Student: A tryptophan on one of the target's helices sits at the heart of this site. What surrounds it in the starting complex?

The target is an SRPBCC family protein from Chloroflexota: MPTVEYRIEINRPLIEVFRMATDYDNLSDWQPDTTAVNMISADPIRPGTMLTIERRFMGRRTVVNVDIVDFQRNKLVEWRGAHGGFRYHRVTEFSSGGGSTVIVDKLNVNVGWIRFWYAPFVSAALKSQVSKEWENLKQRLESGAGMRG

The starting design is a 72-residue minibinder: SRPLSEEDEARLESLQARAYEAGKAGDPGSTEEIIDLLEQIRDIYADAADGNDENAFEKDFNQAMIDKFRAQ

The two are predicted to dock like this:
């Protein structure tokens, strides 16, 4: 079972970083492979919130069904997701680092026993995608005045 | 959907084990070997893809992996 862990520090306040990172309707602003998000509810995000995320993965358009398992404001987001035979479990932790924000993102992917041999390739692709997405968020937030314009 | 033959399944198992080990090693020198293994796997699924959506998916997924390795 592949596991991806990524740690990043963003030189912006925790409240600002968490808000942008969990603004699911606008994920495509910093996630180029995310093409659409459909929130099942317009209410505040909470455990039990369901949504779908349409994204490009391995050259294919996929729709990931996402279930929010835990949502702690300015601290933690946990979700489980699925598409096809792939299952995902992601925990993203946020903390303050002396005026900045530290994010630790852990993604587990279960590719199934039949497709076990895909594991190193899926893990590598997801690590690249996850790191690129967080680095895009960092750049966007740290350069905000010019980019938000 | 049409199942792969027993011979195809045995060949896939061998190729997939080799691809797994090469991919797990992560050695840049293994890129050419990985592409070759993935191409053989893709071709087995391609030969069995007519009228079989599952085998067509496996063909396409392997092609996507090949493309990523070639783009590196």

Tutor: The structures and binding effects are all predictions, so they may be mistaken. That tryptophan is the target's Trp117, and the binder's three helices gather around it: Gln16, Ala19 and Tyr20 from helix 1, Leu38 and Ile41 from helix 2, and Asn62 and Met65 from helix 3. The target's Tyr118, Phe121 and Met58 extend this largely nonpolar surface. The binder's Glu58 and Asp60 form salt bridges with the target's Arg115 and Arg60, respectively.

Student: What does K68F do, near the end of helix 3?

Tutor: It is predicted to boost binding and becomes the running best. Lysine lies against the target's Met58 and Ala125, whereas phenylalanine settles along the target helix at Ala124, Ala125 and Ser128. Those small side chains probably leave a shallow surface that suits a flat ring.

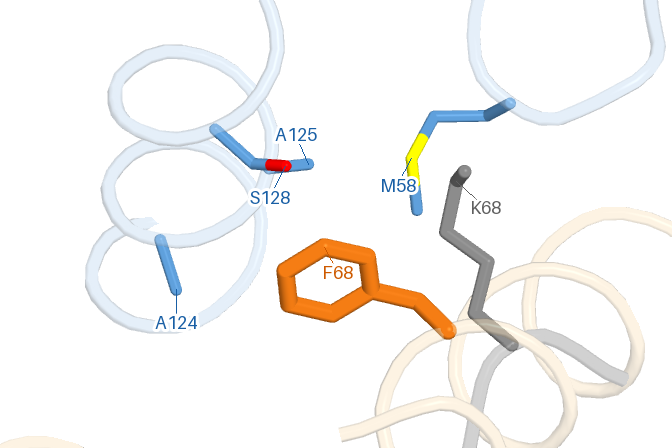
K68F, with the old side chain in gray, the new one in orange, and the target's Met58, Ala124, Ala125 and Ser128 in blue. Throughout, dashed lines are the polar contacts of just the one model drawn; the description keeps to bonds found in a majority of the models.

Student: And A64G, a turn earlier?

Tutor: This variant scores above the running best and is kept. Alanine's methyl group rests on the target's Met58, which glycine only grazes. Glycine usually costs a helix some stability, so the gain suggests that room beside Met58 matters more here.

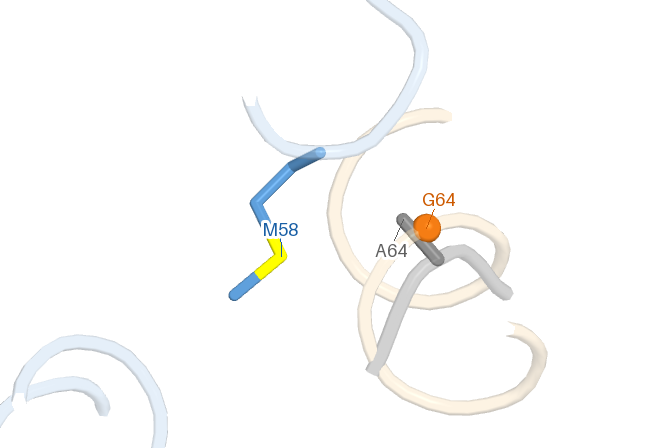
A64G beside the target's Met58.

Student: What about Q16E in helix 1?

Tutor: It underperforms in silico, so Gln16 stays. Both side chains lie against the target's Trp117, and the binder's Glu58 even gains packing against the target's Arg115. The contacts don't explain the loss, though a charge may be harder to accommodate beside the ring than a neutral amide.

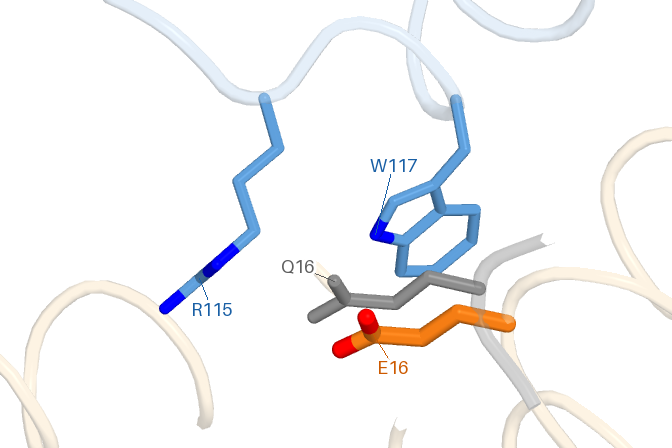
Q16E with the target's Arg115 and Trp117.

Student: How does Q16Y+K24Y fare, with both tyrosines in helix 1?

Tutor: It scores far below the running best. Beforehand, Gln16 touches the target's Trp117 and Lys24 just brushes its Pro120. The variant cannot be placed reliably on the target, so there are no new contacts to interpret, and neither edit can be singled out.

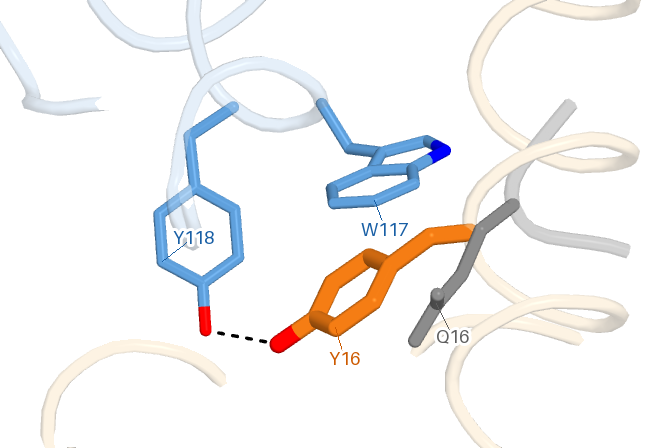
Q16Y with the target's Trp117 and Tyr118.

Student: What happens when G23A adds a methyl group to helix 1?

Tutor: Predicted binding is essentially unchanged, and Gly23 stays. Alanine meets the target's Pro120 and Phe121, which glycine hardly reaches, and the binder's Leu38 also picks up Phe121. Extra contact need not bring a benefit.

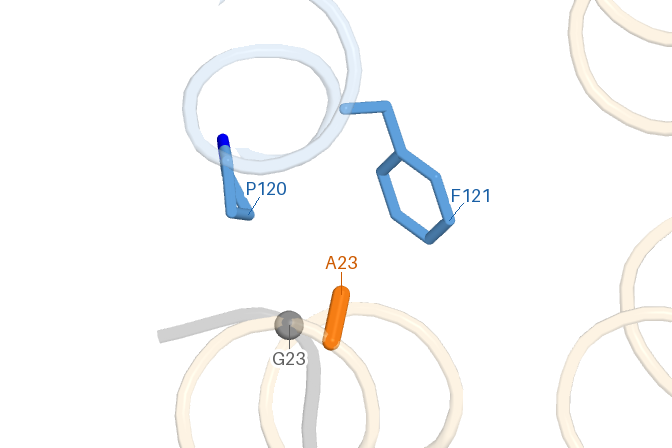
G23A with the target's Pro120 and Phe121.

Student: And G23N at the same spot?

Tutor: That is a much poorer predicted binder. Asparagine leans on the target's Phe121, while the binder's Ala19 and Tyr20 lose the target's Trp117 and Phe116, respectively. Since alanine is tolerated, the larger, polar amide plausibly nudges helix 1 out of position.

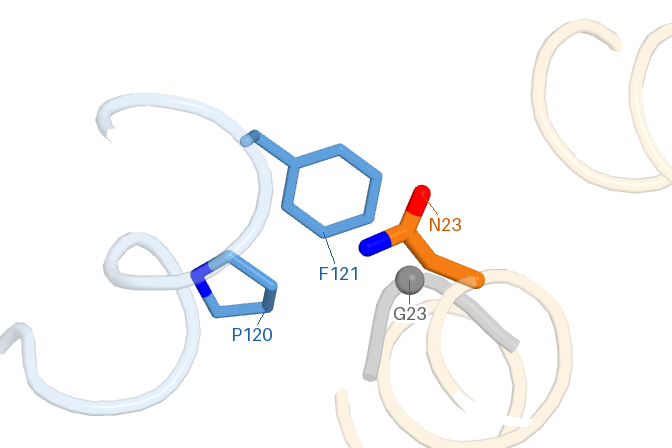
G23N with the target's Pro120 and Phe121.

Student: What comes of Y20F+G64A?

Tutor: The pair is predicted to diminish binding and is dropped. Without its hydroxyl, the ring in helix 1 still covers the target's Phe116, Trp117 and Pro120, and Ala64 again meets the target's Met58. Undoing the favorable glycine edit could account for the loss, so the effect of Y20F alone is unknown.

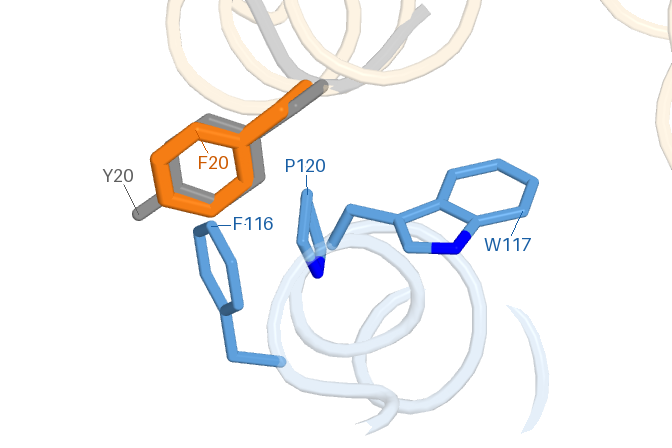
Y20F with the target's Phe116, Trp117 and Pro120.

Student: What about N62V+F69V, both in helix 3?

Tutor: This variant outperforms the running best in silico, and both edits carry forward. Val62 keeps asparagine's contact with the target's Trp117, and Val69 keeps phenylalanine's with the target's Phe121, which the binder's Leu38 now reaches too. A nonpolar neighbor may suit the tryptophan, or a smaller residue 69 may let the helices settle closer, but the contributions can't be separated.

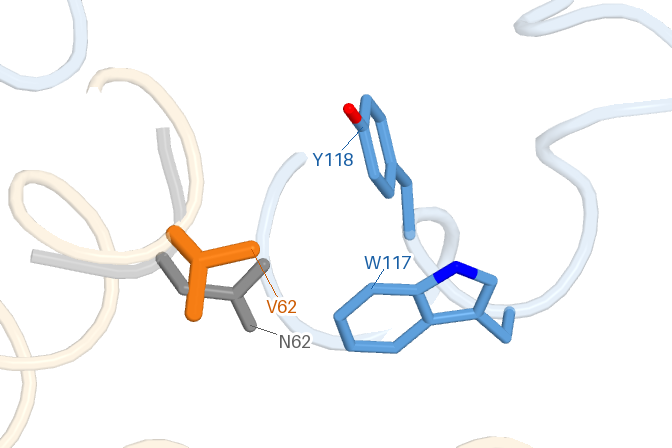
N62V with the target's Trp117 and Tyr118.

Student: How does G64E compare with that design?

Tutor: It scores below it. Glutamate presses against the target's Met58 and Gly59, where glycine leaves space, and the binder's Asp60 loses its salt bridge to the target's Arg60. The added side chain seems to crowd this loop.

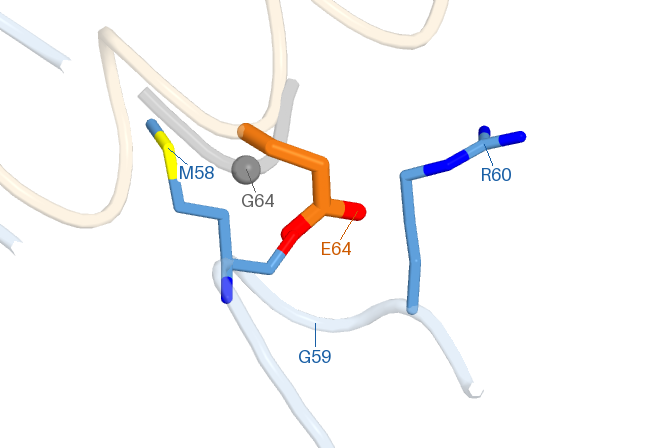
G64E with the target's Met58, Gly59 and Arg60.

Student: And Q16Y+E58H, spanning helices 1 and 3?

Tutor: Together they are predicted to destabilize the complex greatly. Tyr16 keeps the contact with the target's Trp117 and adds its Tyr118. His58 retains glutamate's hydrogen bond to that tyrosine but loses the salt bridge to the target's Arg115. The binder's Ala19 also comes away from the target's Trp117 and Phe121. Either added bulk or lost charge could be responsible. Q16Y is suspect after appearing in both this pair and the earlier one, but neither isolates it.

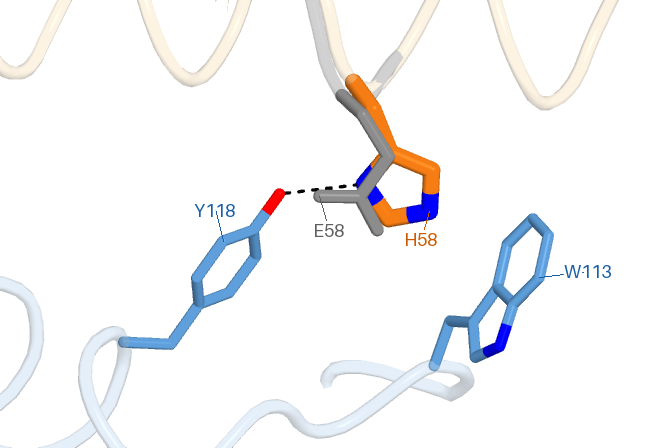
E58H with the target's Trp113 and Tyr118, the old binder overlaid on the new pose.

Student: What does G64I do, with a nonpolar side chain?

Tutor: It underperforms by a wide margin in silico. Isoleucine contacts the target's Met58 and Arg60, but the binder's Asp60 loses its salt bridge, and the binder's Phe61 leaves the target's Met58 and Phe86. Alanine, glutamate and isoleucine all trail glycine, which points to a shortage of space whatever the polarity.

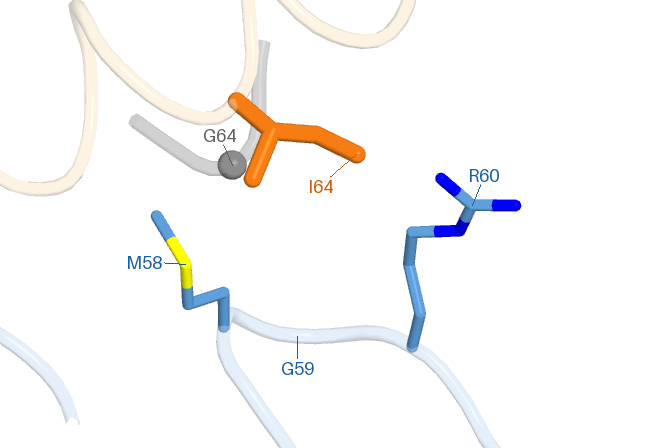
G64I with the target's Met58, Gly59 and Arg60.

Student: What about I41K in helix 2?

Tutor: It is a far poorer predicted binder. Isoleucine sits against the target's Trp117, while the lysine variant has no dependable modelled arrangement. Burying a charge among nonpolar side chains is a likely cause, though no contacts can confirm it.

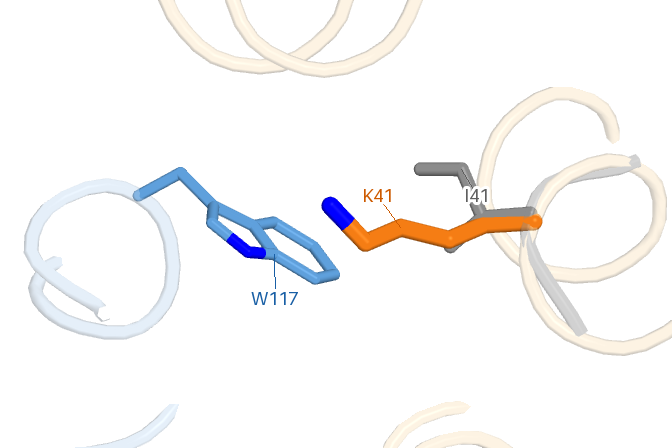
I41K with the target's Trp117, the variant overlaid on the earlier design's pose.

Student: What if F68K restores the original lysine?

Tutor: That is predicted to diminish binding, so Phe68 remains. The ring's contacts with the target's Ala124, Ala125 and Ser128 disappear, and lysine only skims its Met58. The preference for phenylalanine thus holds after the neighboring edits.

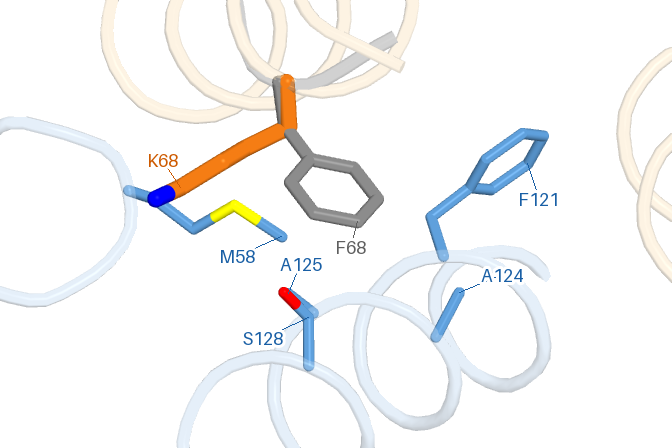
F68K with the target's Met58, Phe121, Ala124, Ala125 and Ser128.

Student: How does I34T+V62M turn out?

Tutor: It scores below the running best. In helix 2, Thr34 touches the target's Phe121 as isoleucine does. Met62 keeps valine's contact with the target's Trp117 and adds its Tyr118, while the binder's Lys24 gains the target's Pro120. These contacts don't account for the decline. A hydroxyl in a nonpolar spot or methionine's extra length might each carry a cost.

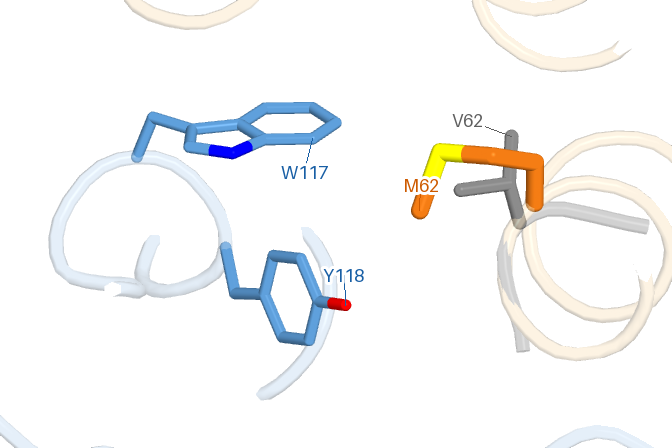
V62M with the target's Trp117 and Tyr118.

Student: And A19L, in helix 1?

Tutor: It is predicted to destabilize the complex severely. Alanine fits against the target's Trp117 and Phe121, whereas leucine meets Tyr118 and Phe121. The binder's Leu38 loses both Trp117 and Phe121, and its Asp60 loses the salt bridge. Leucine probably acts as a wedge, shifting even distant parts of the interface.

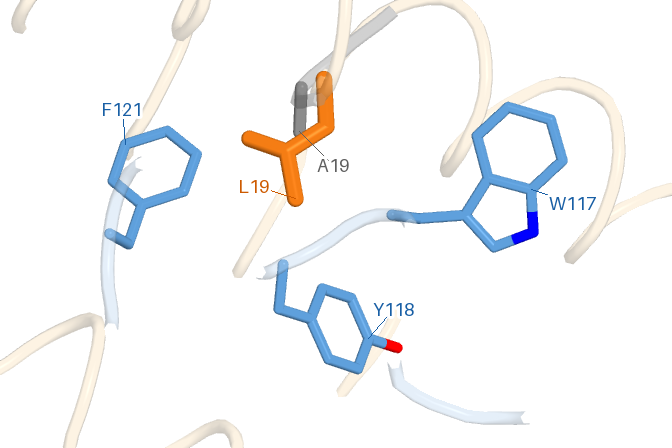
A19L with the target's Trp117, Tyr118 and Phe121.

Student: What does E58D do by shortening that acid in helix 3?

Tutor: It scores about level with the running best, which keeps Glu58. Aspartate preserves both the salt bridge to the target's Arg115 and the hydrogen bond to its Tyr118, so a carboxylate appears to serve at either length.

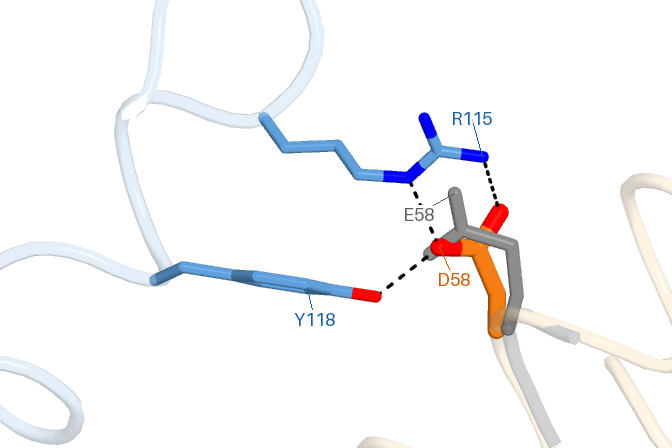
E58D with the target's Arg115 and Tyr118.

Student: And V69L, at the end of that helix?

Tutor: Predicted binding holds steady, and Val69 stays. Both side chains rest on the target's Phe121, suggesting some latitude in size here.

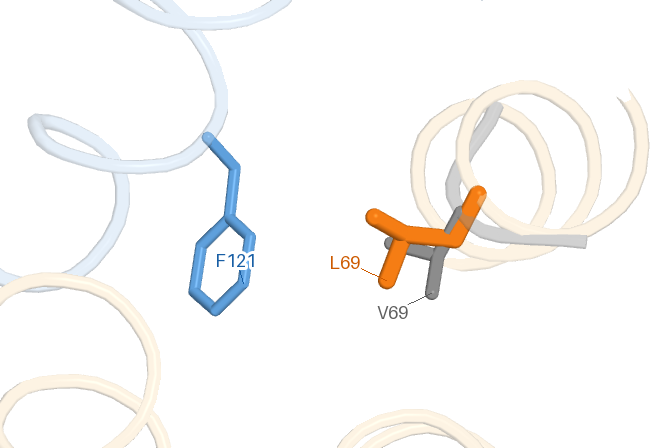
V69L beside the target's Phe121.

Student: Which design is best overall?

Tutor: The one carrying N62V+A64G+K68F+F69V, all in helix 3. It is a far better predicted binder than the start, and its interface is modelled with confidence.

Its sequence is: SRPLSEEDEARLESLQARAYEAGKAGDPGSTEEIIDLLEQIRDIYADAADGNDENAFEKDFVQGMIDFVRAQ

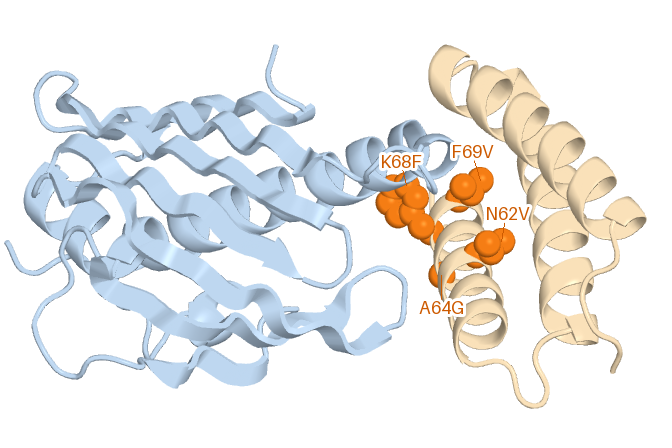
The whole final complex, with the target in pale blue, the binder in pale orange and side chains that differ from the start as orange spheres.

Student: So what does this target want from a binder?

Tutor: The predictions favor a snug, mostly nonpolar cradle for the target's Trp117 and Phe121, built from the binder's Ala19, Tyr20, Ile34, Leu38, Ile41, Val62 and Met65, with neutral Gln16 alongside and valine or leucine at 69. They favor binder Phe68 over lysine against the target's Ala124, Ala125 and Ser128, while binder Phe61 covers the target's Met58, Phe86, Tyr118 and Val122. Acids at binder positions 58 and 60 pair with the target's Arg115 and Arg60.

They also favor keeping tight spots on the binder small: alanine at 19, glycine or alanine at 23, and glycine at 64. Avoid bulk at those positions, where new contacts come at the expense of existing ones, and avoid charges like Glu16 or Lys41 beside the target's tryptophan.